The target is an Rrf2 family transcriptional regulator from unclassified Candidatus Bipolaricaulota, possibly a single domain: MWITRESGLGLLALVVLAREGRASAERIAEEYGLSAPFLRQIMGQARRAGLVESRPGRGGGYTLTRSAKEISVAQALEAFGGKPTSVACLAGVDCPLAEDCPTRPLWEWLEERIAKWLSELSLEDLAENRL

The starting antibody Fv, with heavy chain (HC) and light chain (LC) each numbered sequentially: VH: EVQLVQSGAEVKKPGASVKVSCKASGYTFTDDWMYWVRQAPGQGLEWIGEIDPEDGGTNFNEKFKSRATLTVDTSTSTAYLELSSLRSEDTAVYYCARGDDFYYWGQGTLVTVSS VL: DIQMTQSPSSLSASVGDRVTITCKASQNVYDVVAWFQQKPGKAPKGLIRSADTLQSGVPSRFSGSGSGTDFTLTISSLQPEDFATYYCQQSFGIVITFGQGTKVEIK

Co-folded model of the target and the binder:
């Protein structure tokens, strides 16, 4: 699934960084009523995916590793476990109807379009409300 | 100079637990995440999980999540992996590694689980 | 989980040979791939990060390339100290995964 608790909140955290330049996990957690440990877990995943870097020292926090214009929404969601597939049978889960499923072509058609749209949107687009 | 020094080899029976230590030096311990990886004899590398020494936040490979516990002691700059309900398949060399690029590794700790 | 499939699983080569090892990810991992060298009885050693960036102290005969799903490690002129097992790794996804390894042996 594209949107999970992790991918949705991960995307939110990255958009906050795009708007503000730098933020701590603690401040984002306070602002949005989230646990600070959860936000630090999210930021750890973002660091591993190459999307953020931590700033050392008191008042440190996180910054994006590149321009928000260069990070797609698809990339952000994928870093937090978002999948380009919308149904279990397209996500590689065994399905009794797999090859003969009459609705599979619809889901494939939809997934291609969703993936395209999410790849064409950037963190900057979200940060500046350009939808 | 960055060094990660791990505790010595362990021999355990099935069902027991093991706790491996990784003492860090040469950098500010809380500045980077610590990673744990294992390697069964003759096999490849398998990621177990990671911990942020700053606040104890963790992420796990789902395979280990129910049995693995990661902790840190910042006063001694030491990270710990505890693995419970050991099975013979858990026989492996266990490594700690530092940083998102896994550039620095501990020397490894052999854990042998024998029935 | 994102699977990393390495090819070949082993190869034999002579000193001076050009060696190419490939790694294929089961989904887009962008450039978030690292390469490691491991000698028997030793911890792995980082060679390449971010698909193509040489780690400090790694000889220039090592190079990495690729993005998306297809990645390559190249040793331009194999040296005696390069006989080892090589692993690719992705850290883009929630679960970090490694390739199964490629053993490079002396012919």
């Amino acid at each position: 699934m594209w949107i999970t608790r992790e991918s949705g909140l991960g995307l939110l955290a990255l958009v906050v960084l795009a708007r503000e330049g730098r933020a701590s996990a603690e401040r984002i957690a306070e602002e949005y009523g989230l646990s600070a440990p959860f936000l630090r877990q999210i930021m750890g995943q973002a660091r591993r995916a190459g999307l953020v870097e931590s700033r050392p020292g008191r008042g440190g926090g996180y910054t994006l590793t590149r321009s928000a214009k260069e990070i797609s929404v698809a990339q952000a969601l994928e870093a937090f476990g978002g999948k380009p597939t919308s149904v279990a049978c397209l996500a590689g889960v065994d399905c009794p109807l797999a090859e003969d499923c009459p609705t599979r072509p619809l889901w494939e058609w939809l997934e291609e379009r969703i993936a395209k749209w999410l790849s064409e949107l950037s963190l900057e687009d979200l940060a500046e409300n350009r939808l | 100079e960055v060094q990660l020094v791990q505790s010595g080899a362990e021999v355990k029976k099935p069902g027991a637990s093991v706790k491996v230590s990784c003492k860090a030096s040469g950098y500010t311990f809380t500045d980077d995440w610590m990673y744990w990886v294992r390697q069964a004899p003759g096999q490849g590398l398998e990621w177990i999980g990671e911990i942020d020494p700053e606040d104890g936040g963790t992420n796990f490979n789902e395979k280990f999540k129910s049995r693995a516990t990661l902790t840190v002691d910042t006063s001694t700059s030491t990270a710990y992996l505890e693995l419970s309900s050991l099975r013979s398949e858990d026989t492996a060399v266990y490594y700690c590694a530092r940083g998102d690029d896994f550039y620095y590794w501990g020397q490894g700790t052999l854990v042998t689980v024998s029935s | 989980d994102i699977q990393m499939t390495q090819s070949p699983s082993s190869l034999s080569a002579s000193v001076g040979d050009r060696v190419t090892i490939t790694c294929k990810a089961s989904q887009n991992v962008y450039d978030v791939v690292a390469w490691f060298q491991q000698k028997p009885g030793k911890a792995p050693k980082g060679l390449i990060r971010s698909a193509d960036t040489l780690q400090s102290g790694v000889p220039s005969r090592f190079s990495g390339s690729g993005s998306g799903t297809d990645f390559t490690l190249t040793i331009s002129s194999l040296q005696p100290e390069d006989f080892a097992t090589y692993y690719c790794q992705q850290s883009f996804g929630i679960v970090i995964t490694f390739g199964q390894g490629t053993k490079v042996e002396i012919k």

All structures and binding outcomes here are computed predictions, not assay measurements.

## Step 1: HC G57T

What happens when G57T gives this CDR-H2 position a side chain?

Result: The edit is predicted to be strongly deleterious. HC G57 makes no lasting contact with the target, yet with threonine the complex cannot be modelled reliably. A branched side chain may restrict the loop, though the contacts offer no explanation. The starting sequence remains the working design.

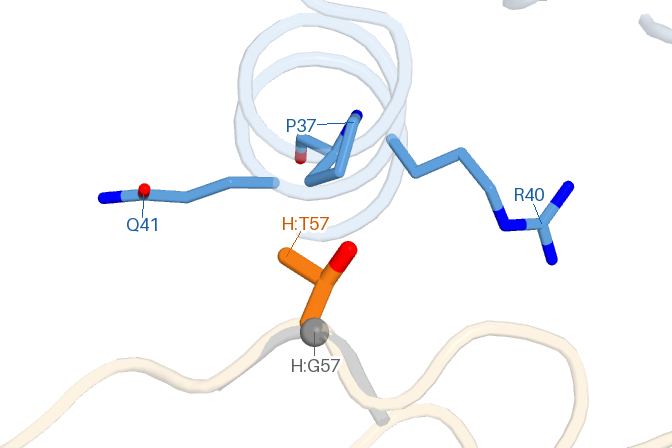
HC G57T overlaid on the earlier pose near target P37, R40 and Q41, with the old side chain gray, the new one orange and target residues blue. Throughout, dashed lines are the polar contacts of just the one model drawn; the discussion ignores those that don't recur across predictions.

## Step 2: LC V33L/I94P/I96V

How does the design respond to V33L in CDR-L1 together with I94P/I96V in CDR-L3?

Result: Predicted affinity rises sharply, and all three edits enter the working design. LC 33 has no stable target contact as either residue. LC P94, like the isoleucine, lies against target F80 and G81 and hydrogen-bonds through its backbone to target R48. LC V96 still packs against that arginine. Proline may stiffen the loop in a useful shape, but the contacts are unchanged and no single edit can take the credit.

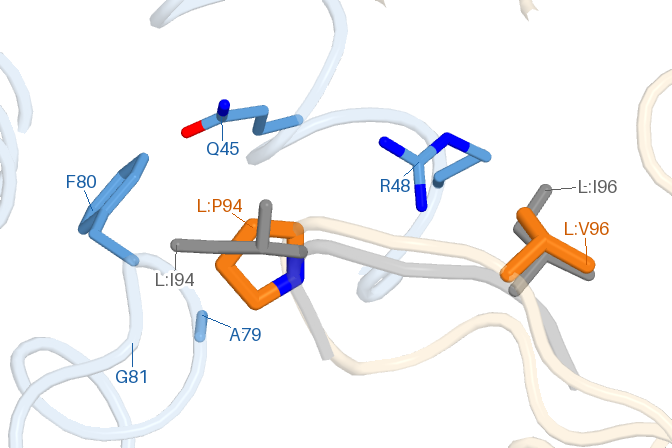
LC I94P/I96V with target Q45, R48, A79, F80 and G81.

## Step 3: HC G57T

With the light chain altered, what does G57T do?

Result: Predicted affinity falls steeply. HC G57 now grazes target R40, but threonine again yields no dependable pose, so the cause stays unclear. The working design keeps glycine.

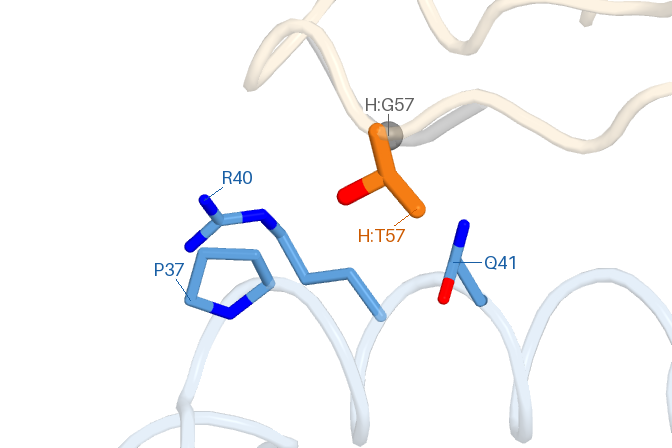
HC G57T placed on the earlier pose beside target P37, R40 and Q41.

## Step 4: LC S91A

What follows when S91A removes a hydroxyl from CDR-L3?

Result: The edit is predicted to be highly deleterious and is dropped. LC S91 packs against target R48 and hydrogen-bonds to it through its own backbone. Alanine could in principle do both, so these contacts do not explain why the variant has no reliable pose.

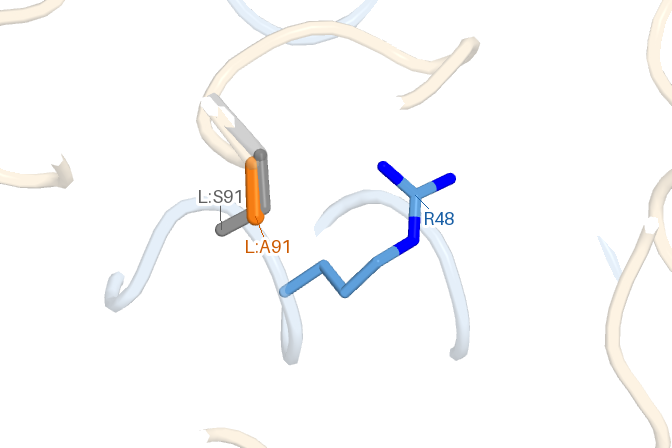
LC S91A superimposed on the earlier pose at target R48.

## Step 5: HC D55P

How does CDR-H2 take to the proline of D55P?

Result: A large fall in predicted affinity leaves the working design unchanged. HC D55 rests against target R40, with which it forms a salt bridge in the starting design, but also lies near the like charge of target E26. Proline would remove that repulsion, yet no trustworthy pose emerges. Losing an acid beside the arginine, or constraining the backbone, may cost more.

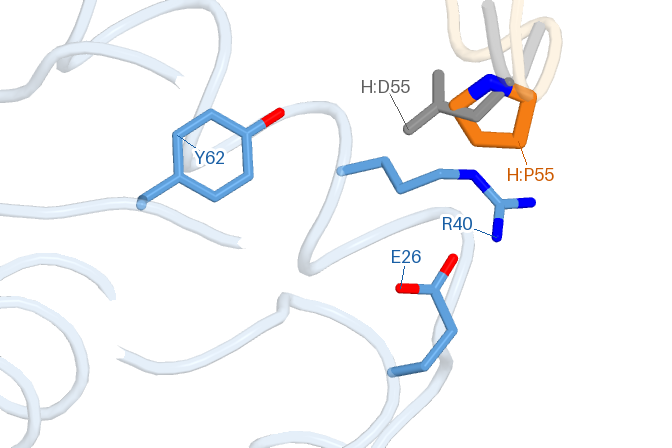
HC D55P overlaid on the earlier pose with target E26, R40 and Y62.

## Step 6: LC Y30W

What does the larger ring of Y30W do in CDR-L1?

Result: Tryptophan is predicted to be strongly deleterious, so tyrosine stays. LC Y30 lies against target Q75 and hydrogen-bonds to target E78. The variant cannot be placed with confidence, perhaps because tryptophan is bulkier and lacks the hydroxyl that suits the glutamate.

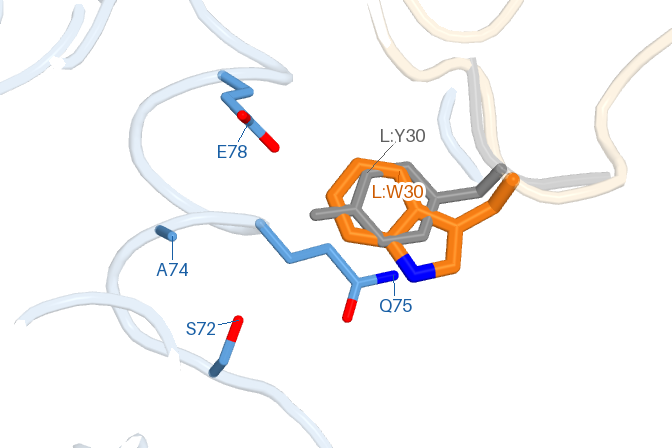
LC Y30W laid onto the earlier pose near target S72, A74, Q75 and E78.

## Step 7: HC N59L

What comes of N59L, which trades an amide for a hydrophobic side chain in CDR-H2?

Result: The edit is predicted to be beneficial and joins the working design. HC N59 packs against target Q41 and hydrogen-bonds to its backbone and to target Q45. Leucine gives up those bonds and packs against both glutamines, while HC D55 is no longer close to target E26. Covering this helix face may be worth more than hydrogen bonds that water can also supply.

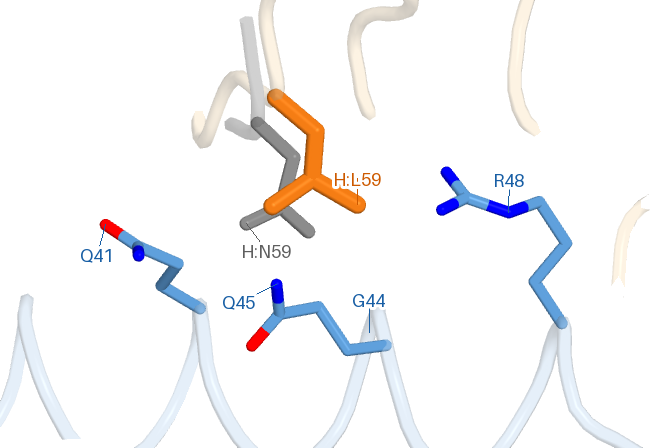
HC N59L with target Q41, G44, Q45 and R48.

## Step 8: LC S91A

How does S91A fare alongside HC L59?

Result: This time it is predicted to be neutral and is not adopted. LC A91 retains the backbone hydrogen bond and packing with target R48, although HC Y35 loses contact with that arginine. The serine hydroxyl appears dispensable here, and the contrast with step 4 suggests that HC L59 makes the interface more tolerant.

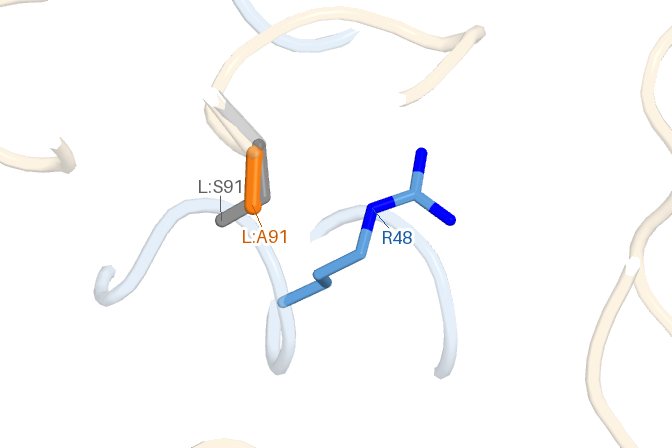
LC S91A next to target R48.

## Step 9: HC D100G, LC N28Q/P94T

What is the joint effect of D100G in CDR-H3 and N28Q/P94T in CDR-L1 and CDR-L3?

Result: Predicted affinity drops sharply, and none is kept. HC G100 loses the aspartate's salt bridge to target R47. LC T94 keeps the backbone bond to target R48 but no longer covers target F80 and G81, while LC 28 only brushes target E78 either way. Target R48 also loses HC Y35 packing and the LC S91 backbone bond. A new salt bridge from LC D31 to target R66 evidently does not compensate. The edits at HC 100 and LC 94 are the likelier causes, but neither is isolated.

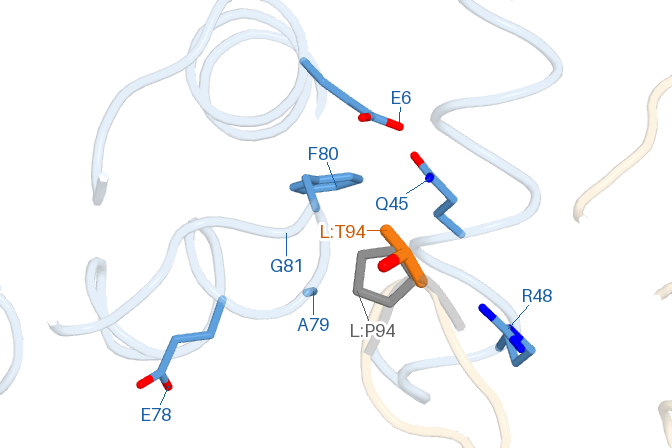
LC P94T with target residues including R48, A79, F80 and G81.

## Step 10: LC Y30L

What happens when Y30L makes this aromatic position aliphatic?

Result: Leucine is predicted to be severely deleterious and is set aside. LC L30 still packs against target Q75, but tyrosine's hydrogen bonds to target E78 and the Q75 backbone disappear. LC D31 gains a salt bridge to target R66, and LC S91 a bond to the target R48 backbone, yet these seem poor substitutes for tyrosine's polar contacts.

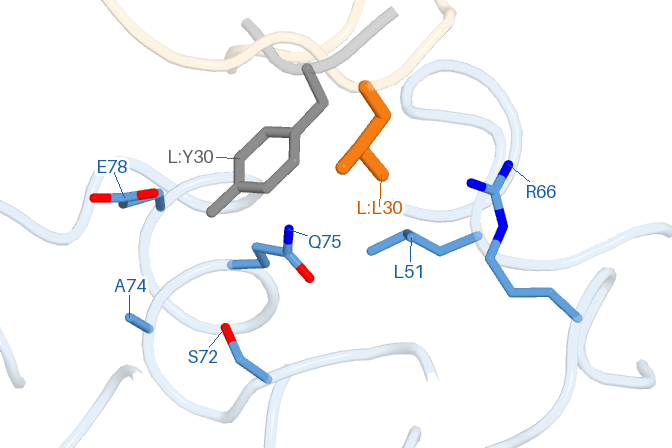
LC Y30L among target residues including R66, Q75 and E78.

## Step 11: HC G57T

What does G57T do with leucine two positions away?

Result: Predicted affinity rises, and the working design takes the threonine. Where glycine has no persistent contact, HC T57 packs against target R40 and Q41. Elsewhere, framework HC W47 now meets target R48, and LC Y30 packs against target E78. Only HC N59L separates this variant from that of step 3, so leucine may seat the loop where threonine can fit.

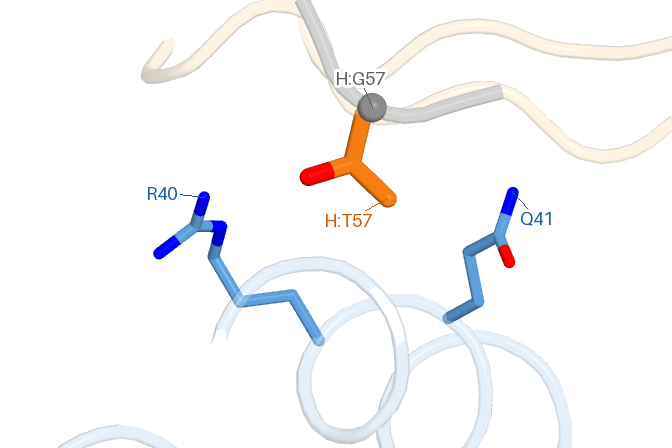
HC G57T beside target R40 and Q41.

## Step 12: LC Y30I

How does the branched isoleucine of Y30I compare with tyrosine?

Result: It is predicted to be strongly deleterious and is discarded. LC I30 holds on to target Q75 but loses both packing and hydrogen bonding with target E78. The pose shifts, and HC Y35 comes away from target R48, suggesting that the tyrosine helps orient the whole Fv.

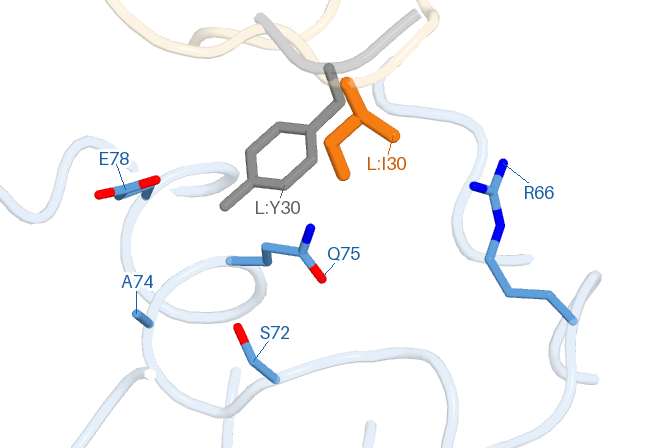
LC Y30I with target residues including A74, Q75 and E78.

## Step 13: HC L59K, LC Y30F/S91T

What happens when L59K in CDR-H2 accompanies Y30F/S91T in the light-chain loops?

Result: Predicted affinity falls far below that of the working design, which stands. No credible pose is found. Lysine puts a charge where HC L59 covers target Q41, G44 and Q45. Phenylalanine removes the LC Y30 hydroxyl suited to target E78, and threonine adds bulk where LC S91 meets target R48. Any of these could be responsible.

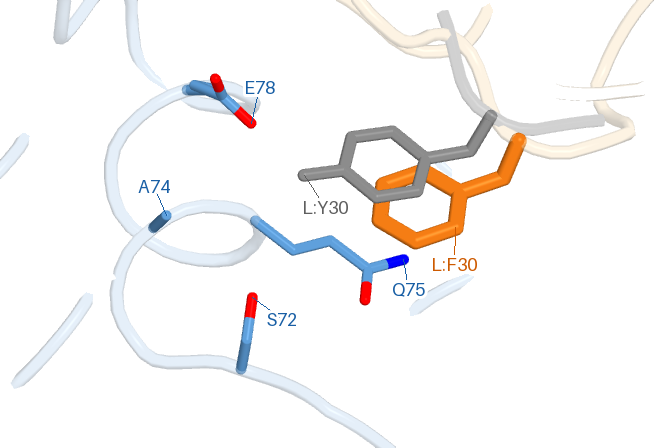
LC Y30F superimposed on the earlier pose near target S72, A74, Q75 and E78.

## Step 14: LC Y30L

With HC T57 in place, what is the effect of Y30L?

Result: Again predicted affinity falls steeply, and tyrosine is retained. LC L30 reaches target Q75 but not E78, and LC F92 loses its own contact with Q75. Every replacement tried here lacks tyrosine's hydroxyl, which points to the bond with target E78 as important.

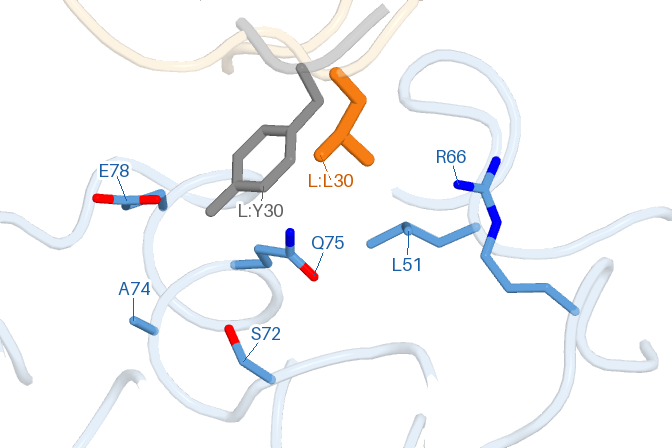
LC Y30L near target residues including A74, Q75 and E78.

## Step 15: LC G93D

What does G93D do by placing an acid in CDR-L3?

Result: The edit is predicted to be highly deleterious and is not kept. LC G93 hydrogen-bonds to target R48 through its backbone, whereas the aspartate variant has no reliable pose. The loop may need glycine's flexibility, or the acid may be repelled by target E78.

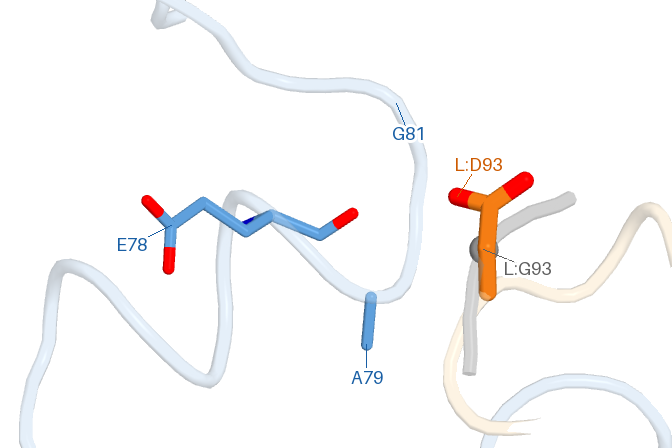
LC G93D overlaid on the earlier pose with target E78, A79 and G81.

## What the target wants

The best design carries HC G57T/N59L and LC V33L/I94P/I96V, with a confidently modelled interface and predicted affinity far above the start: VH: EVQLVQSGAEVKKPGASVKVSCKASGYTFTDDWMYWVRQAPGQGLEWIGEIDPEDGTTLFNEKFKSRATLTVDTSTSTAYLELSSLRSEDTAVYYCARGDDFYYWGQGTLVTVSS VL: DIQMTQSPSSLSASVGDRVTITCKASQNVYDVLAWFQQKPGKAPKGLIRSADTLQSGVPSRFSGSGSGTDFTLTISSLQPEDFATYYCQQSFGPVVTFGQGTKVEIK

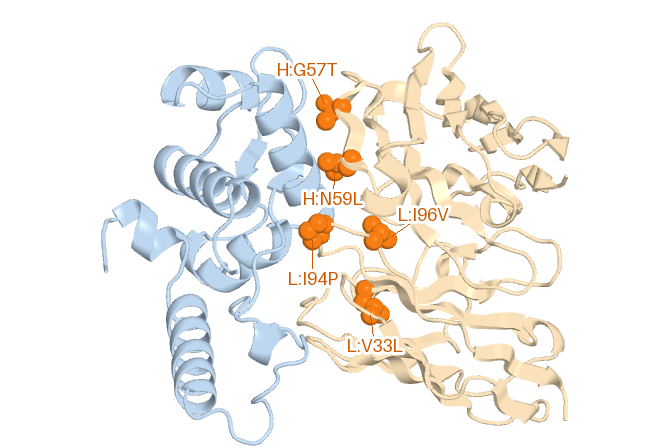
The whole final complex, with the target pale blue, the binder pale orange and side chains that differ from the start as orange spheres.

The predictions favor surrounding target R48. HC E50 pairs with its charge, HC Y35 and W47 and LC S91 and V96 pack against it, and the backbone of LC 91, 93 and 94 supplies hydrogen bonds. The neighbouring arginines also meet acids: target R47 pairs with HC E50 and D100, and target R40 with HC D55.

Along the same helix, they favor uncharged packing: HC W33 on target G44 and R47, leucine at HC 59 on target Q41, G44 and Q45, and threonine at HC 57, but only with that leucine present.

On the light-chain side, they favor tyrosine at LC 30 for target Q75 and E78, and retain LC F92 against target A49, Q75, E78 and A79, with LC P94 over target F80 and G81.

They disfavor tryptophan or aliphatic residues at LC 30, proline at HC 55 and aspartate at LC 93. Alanine at LC 91 is neutral at best, and the combinations that remove HC D100 or HC L59 are predicted to bind much more weakly.